Mutating a nanobody against a Pandoraea cupin

The target, a cupin from Pandoraea: MTASSTPSLITFAPAQAGEAIFDHPAEARRVSGNPQRVTRPFYTDALGEFDCGEWTCEPGAWCIAFGPHRQEYFSIIEGRIRISDLEGNASEFGPGDACVIPAGFEGVFEVVEPVRKHFVMFERKAT

The starting binder, a nanobody numbered sequentially along its chain: QVQLQESGGGLVQPGGSLRLSCAASGTSYIYFVGGWYRQAPGKERELVASIILPDSTKYAESVEGRFTISRDNVKNTLYLQMNSLKPEDTAMYYCRDFLSESWGQGTQVTVSS

Here is the predicted structure of the unmutated complex.
């Protein structure tokens, strides 16, 4: 079998998922509960800048603070979440909704109903 | 259901200080995230100060350097320390819990000579 110079598509089929990663929000950032989060990675580029996959989470809430080079796109497949900012403005997302969390964003991420989302995390690896 | 109780308002002379408190009940937050708002008669309610993380605070421009938001997570209480008070700070002050989106009943602050 000869190696191809053109990469194949990566689909979000369950058989193509990487090993699941289980975690919880850091204790210092937990607002309510201690929800288990599960990340199923599908693709990370060679530089580790572009990382995407599927993510699930139990109900709970925690503070998020994105650095100046980290951004996330996500779309909700199942469940419901709410994200609020430092001014107390909140947005709610259910199945079919999408969002970008831009670099520098600070707020509260709340899982209202058990959620499954597809995500893309981008972080510039500057030198 | 989250219930918020503000206290610490009152009448004070210009240049004086007050400390507002907002106690939350009906929940056991690990980390109280919220803010203080104020509303003068005939005006819209405006954000005065908010806190999410120790280093993640926001202040209205008109109060920066004079007001300080803080919290005691053990007591589920937000505080607003108000120094160098001016007549323009006269308003009903409200506490808000960002997670439940609940409001308190308000506490009046009156600054007059």
């Amino acid at each position: 079998m000869t190696a191809s110079s053109t990469p194949s598509l990566i689909t979000f089929a369950p058989a193509q998922a990487g090993e699941a990663i289980f975690d919880h929000p850091a204790e210092a950032r937990r607002v309510s509960g201690n929800p288990q989060r599960v990340t199923r990675p599908f693709y990370t580029d060679a530089l580790g800048e572009f990382d995407c996959g599927e993510w699930t989470c139990e109900p709970g809430a925690w503070c998020i603070a994105f650095g100046p080079h980290r951004q996330e796109y996500f779309s909700i497949i199942e469940g419901r979440i709410r994200i609020s900012d430092l001014e107390g403005n909140a947005s709610e997302f259910g199945p079919g909704d999408a969002c970008v969390i831009p670099a520098g964003f600070e707020g509260v991420f709340e899982v209202v109903e058990p959620v499954r989302k597809h995500f893309v995390m981008f972080e510039r690896k500057a030198t | 259901q989250v219930q918020l109780q503000e206290s610490g308002g009152g009448l004070v002379q210009p240049g004086g200080s007050l400390r507002l408190s907002c106690a939350a009940s009906g929940t056991s937050y690990i980390y109280f995230v919220g803010g203080w708002y104020r509303q003068a008669p005939g005006k819209e309610r405006e954000l005065v100060a908010s806190i999410i993380l120790p280093d993640s605070t926001k202040y209205a421009e008109s109060v920066e350097g004079r007001f300080t938001i803080s919290r005691d997570n053990v007591k589920n209480t937000l505080y607003l320390q108000m120094n160098s008070l001016k007549p323009e700070d006269t308003a009903m002050y409200y506490c808000r819990d960002f997670l439940s989106e609940s409001w308190g009943q308000g506490t009046q602050v009156t600054v007059s000579s």

All structures and binding outcomes here come from computer prediction, and none has been measured in the laboratory.

1. With the starting binder as the reference, what happens on mutating Ile30 to Asn in CDR1 and Leu99 to Val in CDR3? Result: The predicted effect is negative. Asn30 keeps the backbone hydrogen bond to the target's Val31 and adds one to the target's Arg30 backbone. The shorter Val99 bonds through backbone to the target's Arg82 but gives up leucine's packing on the target's Ala61 and Glu110, a possible cost.

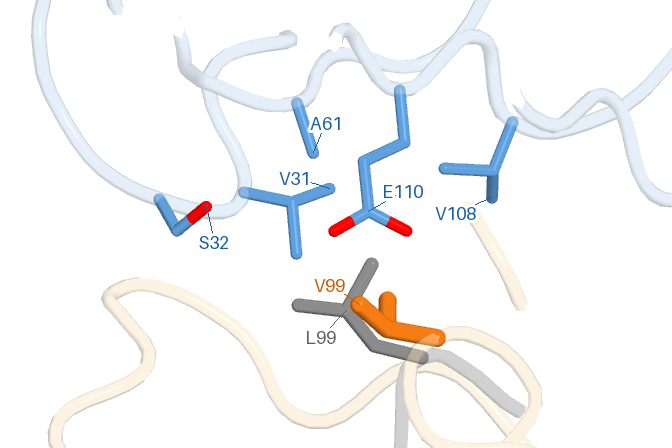
Leu99 to Val near the target's Ala61 and Glu110, with the old side chain gray, the new one orange and target residues blue. Here and below, any dashes link polar atoms that lie close in one sampled model; the text follows the consensus of the predictions, so the two can differ.

2. What follows from Tyr31 to Phe in CDR1 and Ser56 to Asn in CDR2? Result: The predicted effect is neutral. Without its hydroxyl, the ring moves from the target's Val31 and Cys63 to its Ala28, Arg29 and Arg30. Asn56 hydrogen bonds to the target's Glu106, as serine does.

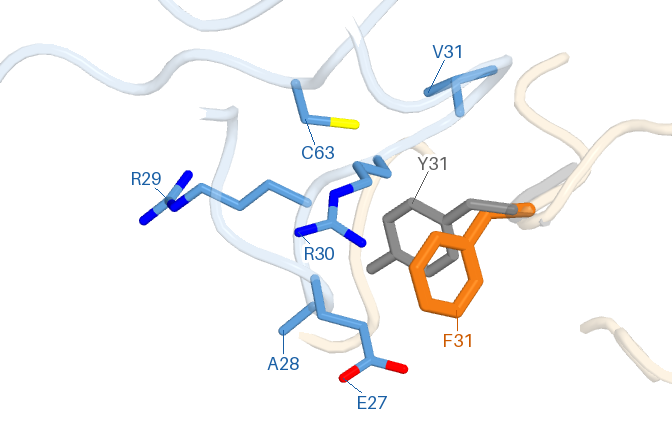
Tyr31 to Phe, with the target's Ala28, Arg29, Arg30, Val31 and Cys63.

3. How does the binder fare with Phe98 to Thr and Leu99 to His, both in CDR3? Result: The predicted effect is strongly negative. In the reference, Phe98 rests on the target's Gly88, and Leu99 on the target's Ala61 and Glu110. More polar replacements may pack poorly here, though the mutant cannot be placed reliably.

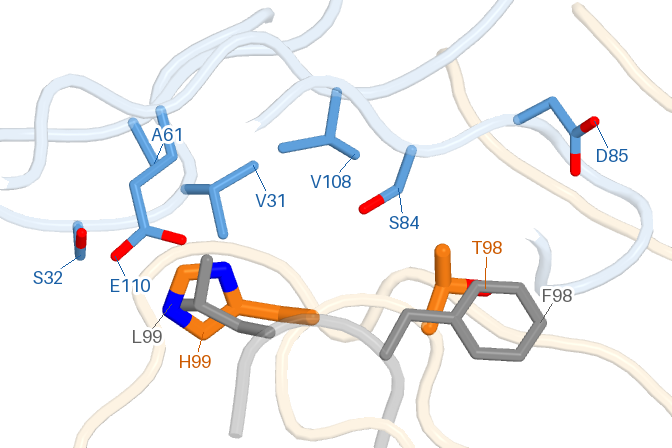
Phe98 to Thr and Leu99 to His, near the target's Ala61, Ser84 and Glu110.

4. What do Ile30 to Glu and Tyr31 to Asp do in CDR1? Result: This pair has a negative predicted effect. Acids replace side chains that pack on the target's Arg30, Val31 and Cys63. Despite the target's nearby arginines, no dependable binding arrangement emerges.

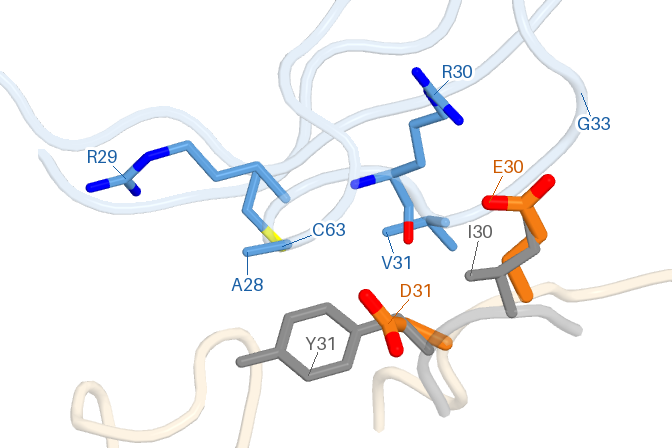
Ile30 to Glu and Tyr31 to Asp, near the target's Arg30, Val31 and Cys63.

5. What if Ile30 to Asn accompanies Val33 to Ser in CDR1? Result: The effect is predicted to be negative. Val33 normally meets the target's Val31 and Val108, a nonpolar patch that serine may suit less well. The mutant's position is uncertain, and either mutation could be responsible.

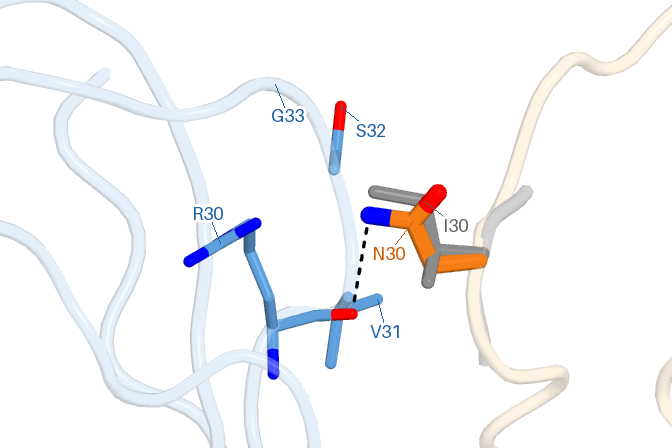
Ile30 to Asn beside the target's Arg30 and Val31.

6. How do Ile52 to Phe and Lys58 to Val affect CDR2? Result: The prediction is for a negative effect. Phe52 retains contact with the target's Leu86, Gly107 and Val108 and reaches its Cys63, but uncharged Val58 loses the salt bridge to the target's Glu87. Ser56 also loses its bond to the target's Glu106, so the extra packing may not repay the polar losses.

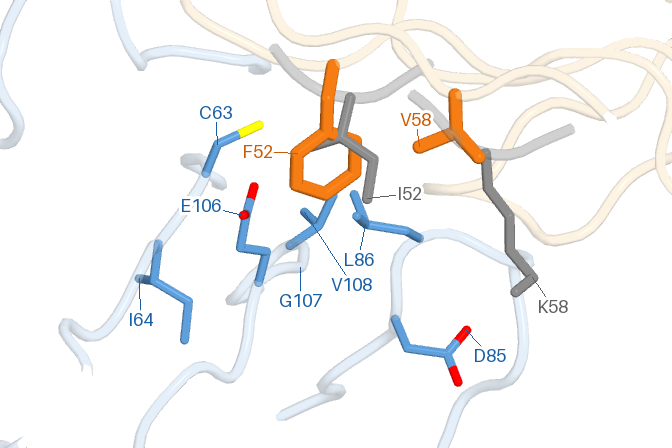
Ile52 to Phe and Lys58 to Val, with the target's Cys63, Leu86 and Val108.

7. What comes of Ile30 to Glu with Tyr31 to Asn? Result: The predicted effect is positive, and this mutant becomes the reference. Asn31 trades ring packing for hydrogen bonds to the backbone of the target's Ala28 and Arg30. Glu30 keeps isoleucine's contacts, although it lies near the target's like-charged Glu27. Mutant 4 differs only in having Asp31, so asparagine is preferred, probably because its amide can donate hydrogen bonds where a carboxylate cannot.

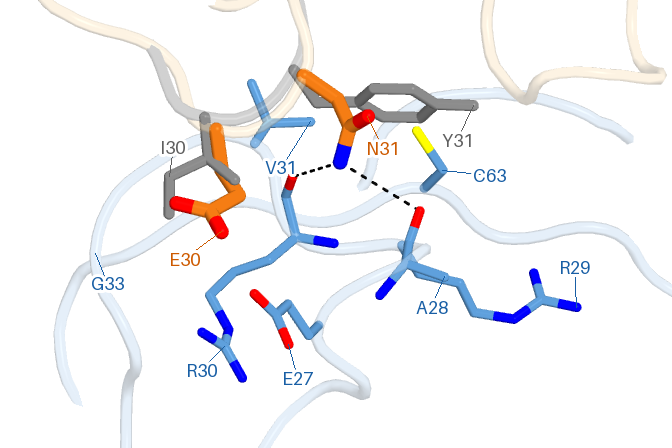
Ile30 to Glu and Tyr31 to Asn, with the target's Glu27, Ala28 and Arg30.

8. What about Glu30 to Lys in CDR1 and Glu101 to Asp in CDR3? Result: Little change is predicted. Lys30 removes the like-charge pairing with the target's Glu27, while the shorter Asp101 loses a salt bridge to the target's Arg82. These changes may cancel, or both may be minor.

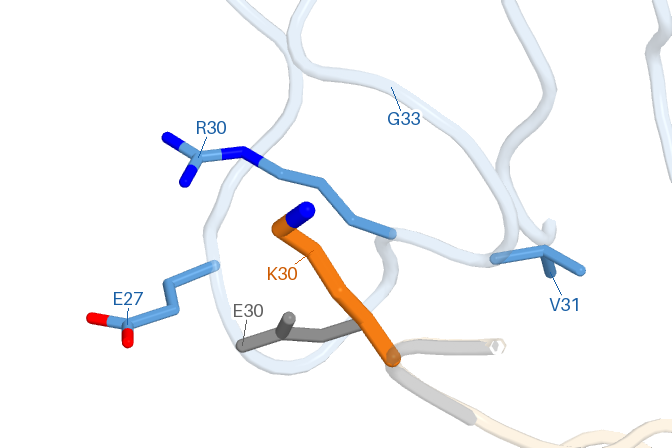
Glu30 to Lys, near the target's Glu27 and Arg30.

9. What happens with Ile52 to Phe and Phe98 to Leu? Result: A strongly negative effect is predicted. Phe52 again reaches the target's Cys63. Leu98 abandons the target's Leu86, Glu87 and Gly88 for its Val108, and the backbone bond to the target's Arg82 disappears. Binder residues Leu47 and Ser50 also lose contacts, suggesting a wider disturbance along the target's Leu86–Gly88 stretch.

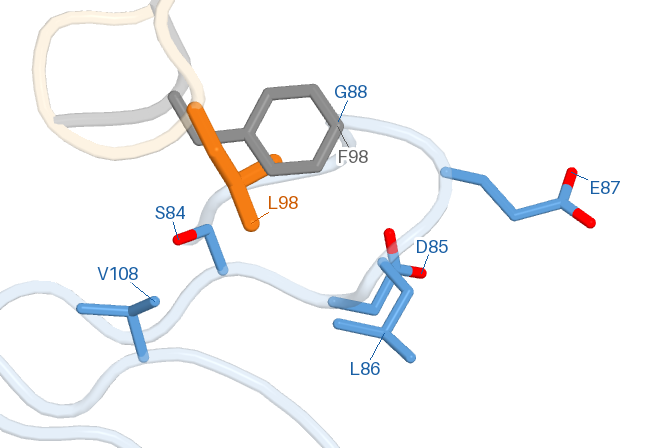
Phe98 to Leu, with the target's Leu86, Glu87, Gly88 and Val108.

10. How do Tyr29 to Pro in CDR1 and Ile52 to Leu in CDR2 fare? Result: Their predicted effect is positive, making this mutant the reference. Pro29 packs on the target's Val31, as tyrosine does, and may stiffen the loop. Leu52 keeps the target's Leu86 and Gly107 and adds its Glu106. Leu53 and Pro54 gain packing on the target's Val31 and Arg29, respectively, so CDR2 may sit more snugly.

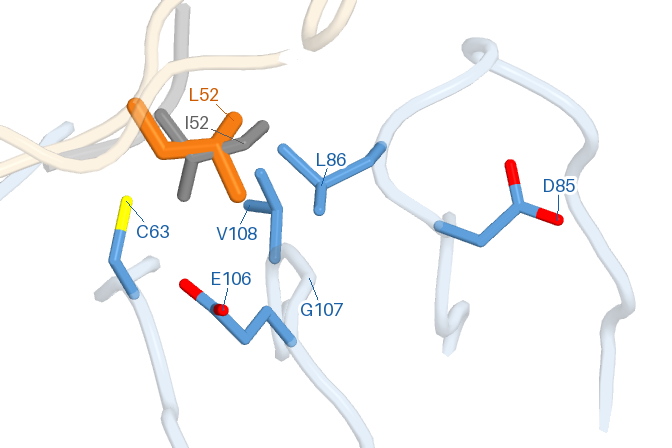
Ile52 to Leu among the target's Leu86, Glu106 and Gly107.

11. What follows from Ser50 to Trp in CDR2 with Phe98 to Leu? Result: The predicted effect is strongly negative. Bulky Trp50 still bonds to the backbone of the target's Leu86 and adds packing there. Leu98 again leaves the target's Leu86–Gly88 stretch, now for its Ser84 and Val108. The repetition suggests that a flat ring fits this surface better, although Phe98 is never mutated alone.

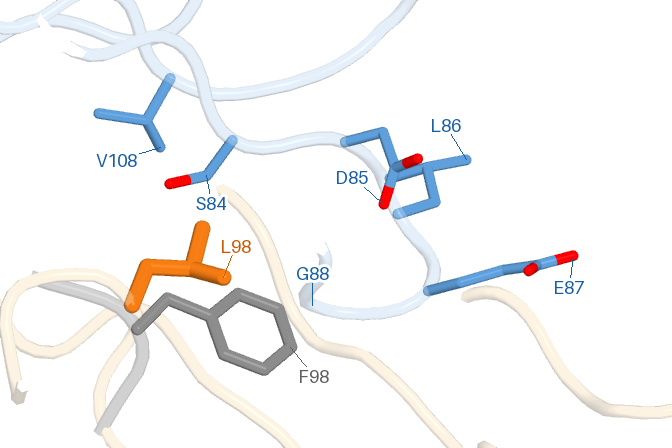
Phe98 to Leu, with the target's Ser84, Leu86, Gly88 and Val108.

12. What do Pro29 to Asp and Leu53 to Ser do? Result: Together they have a negative predicted effect. Asp29 still touches the target's Val31. In CDR2, small, polar Ser53 keeps none of leucine's packing on the target's Arg29, Val31 and Cys63, and Pro54 loses its contact too. That lost packing is a plausible cause.

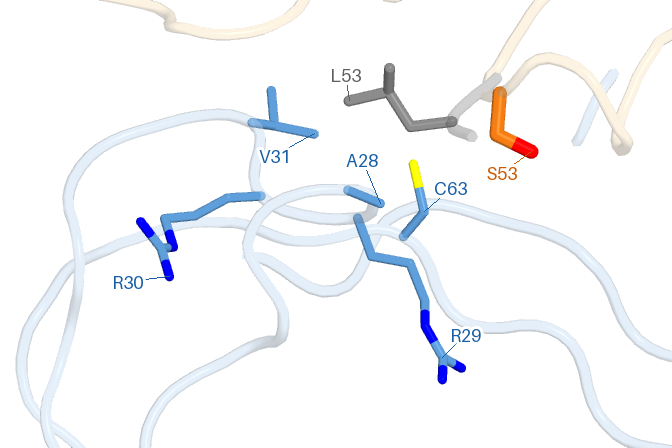
Leu53 to Ser, near the target's Arg29, Val31 and Cys63.

13. What if Val33 to Ile is paired with Lys58 to Tyr? Result: The effect is predicted to be strongly negative. Isoleucine adds bulk where Val33 meets the target's Val31, and tyrosine cannot reproduce lysine's salt bridge to the target's Glu87. Either might matter, but the model gives no trustworthy complex.

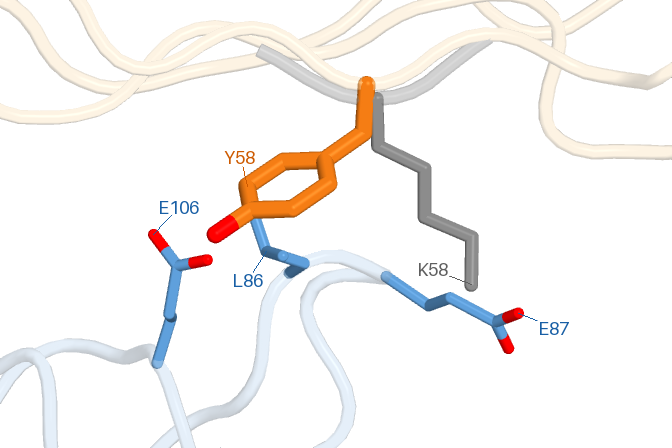
Lys58 to Tyr, overlaid on the reference pose near the target's Leu86 and Glu87.

14. What comes of Glu30 to Tyr in CDR1 and Thr57 to Ile in CDR2? Result: A positive effect is predicted, and this mutant becomes the reference. Tyr30 only grazes the target's Val31, losing Glu30's backbone bond to it, and neither residue at position 57 makes steady target contact. The contacts do not explain the gain.

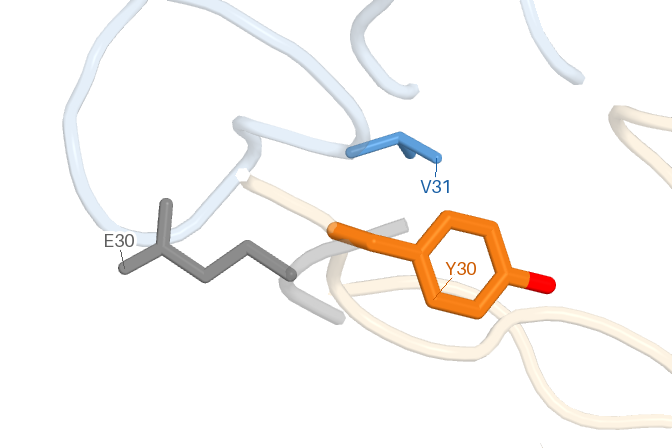
Glu30 to Tyr beside the target's Val31.

15. How does the binder respond to Pro29 to Arg and Pro54 to Asp? Result: The prediction shows a strongly negative effect. In the reference, Pro29 brushes the target's Ser32 and Pro54 packs on the target's Arg29. Replacing both prolines may loosen CDR1 and CDR2, though the mutant's placement is too uncertain to tell.

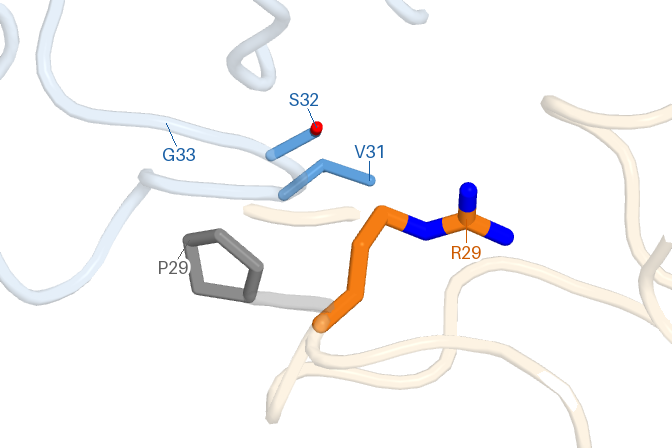
Pro29 to Arg, overlaid on the reference pose near the target's Val31 and Ser32.

16. What about Leu52 to Ser and Leu99 to Glu? Result: The predicted effect is strongly negative. Serine offers little to replace Leu52's packing on the target's Leu86 and Gly107. Glutamate would bring charge where Leu99 meets the target's Val31 and acidic Glu110. Both explanations are tentative, since no reliable complex is predicted.

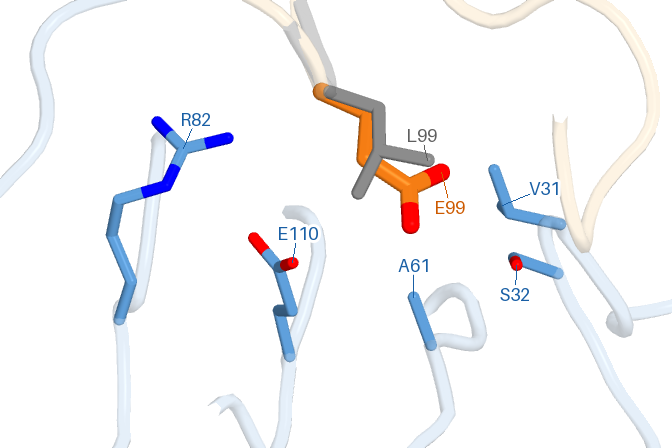
Leu99 to Glu, overlaid on the reference pose near the target's Val31, Arg82 and Glu110.

17. What happens when Leu52 to Ser joins Lys58 to Asn? Result: These mutations have a strongly negative predicted effect. Both shorter side chains only skim the target's Leu86, and the salt bridge to its Glu87 is gone. Leu53 and Pro54 also lose packing. Tyr30 gains contacts, but apparently not enough to offset the losses in CDR2.

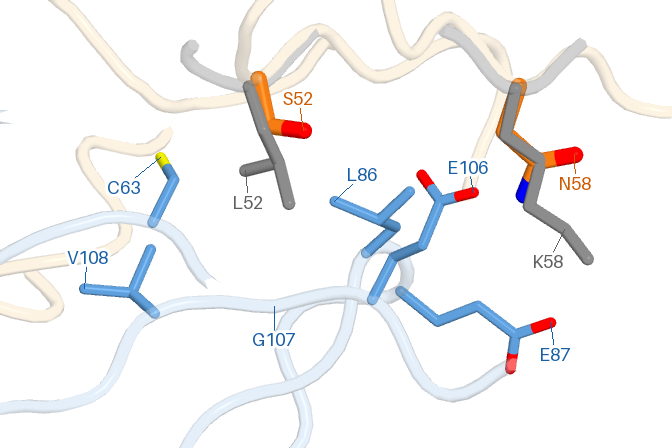
Leu52 to Ser and Lys58 to Asn, with the target's Leu86, Glu87 and Gly107.

18. What do Tyr30 to Trp in CDR1 and Arg96 to Tyr in CDR3 do? Result: A strongly negative effect is predicted. Trp30 packs on the target's Ser32, and Tyr96 keeps the bond to the target's Gly88 backbone while adding packing. However, framework residues Tyr37 and Leu47 lose the target's Glu87, and Tyr37 replaces Ser50 in bonding to the target's Leu86 backbone. The new rings may disturb the binder's seating.

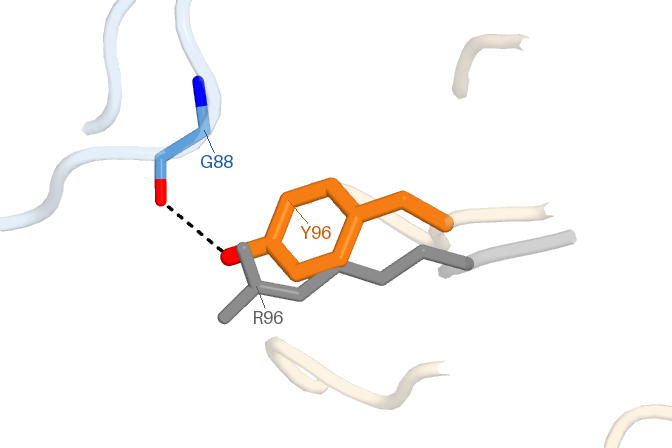
Arg96 to Tyr beside the target's Gly88.

The best design is mutant 14, which carries Tyr29 to Pro, Ile30 to Tyr, Tyr31 to Asn, Ile52 to Leu and Thr57 to Ile. Its interface is confidently modelled, and the predicted effect relative to the start is strongly positive.

Its sequence: QVQLQESGGGLVQPGGSLRLSCAASGTSPYNFVGGWYRQAPGKERELVASILLPDSIKYAESVEGRFTISRDNVKNTLYLQMNSLKPEDTAMYYCRDFLSESWGQGTQVTVSS

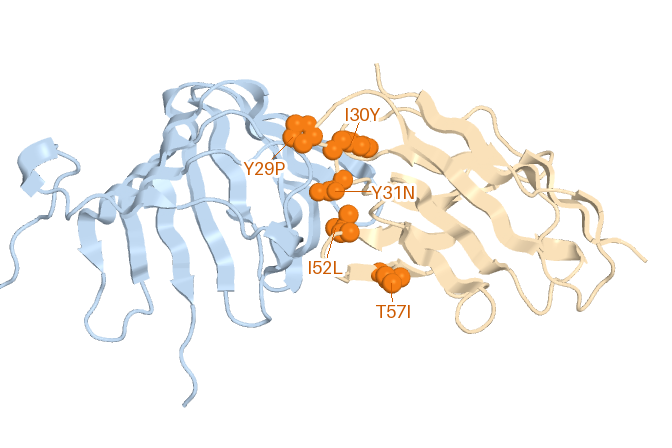
The final complex, with the target pale blue, the binder pale orange and side chains that differ from the start as orange spheres.

What does this target want from a binder? Along its Leu86–Gly88 stretch, the predictions favor hydrogen bonds to the backbone from binder residues Tyr37, Ser50 and Arg96, aliphatic packing from Leu47 and Leu52, a ring at position 98, and Lys58's positive charge against the target's Glu87.

Around the target's Arg29–Val31, they favor a neutral hydrogen bond donor at binder position 31 and nonpolar packing from Val33, Leu53, Pro54 and Leu99. Ser56 and Glu101 supply polar partners for the target's Glu106 and Arg82, though both positions appear more forgiving.

The predictions argue against aspartate at binder position 31, uncharged residues at 58, polar replacements for the interface leucines, and new rings at 50, 52 or 96. Because the mutations come in pairs, most of these single-position preferences remain inferences.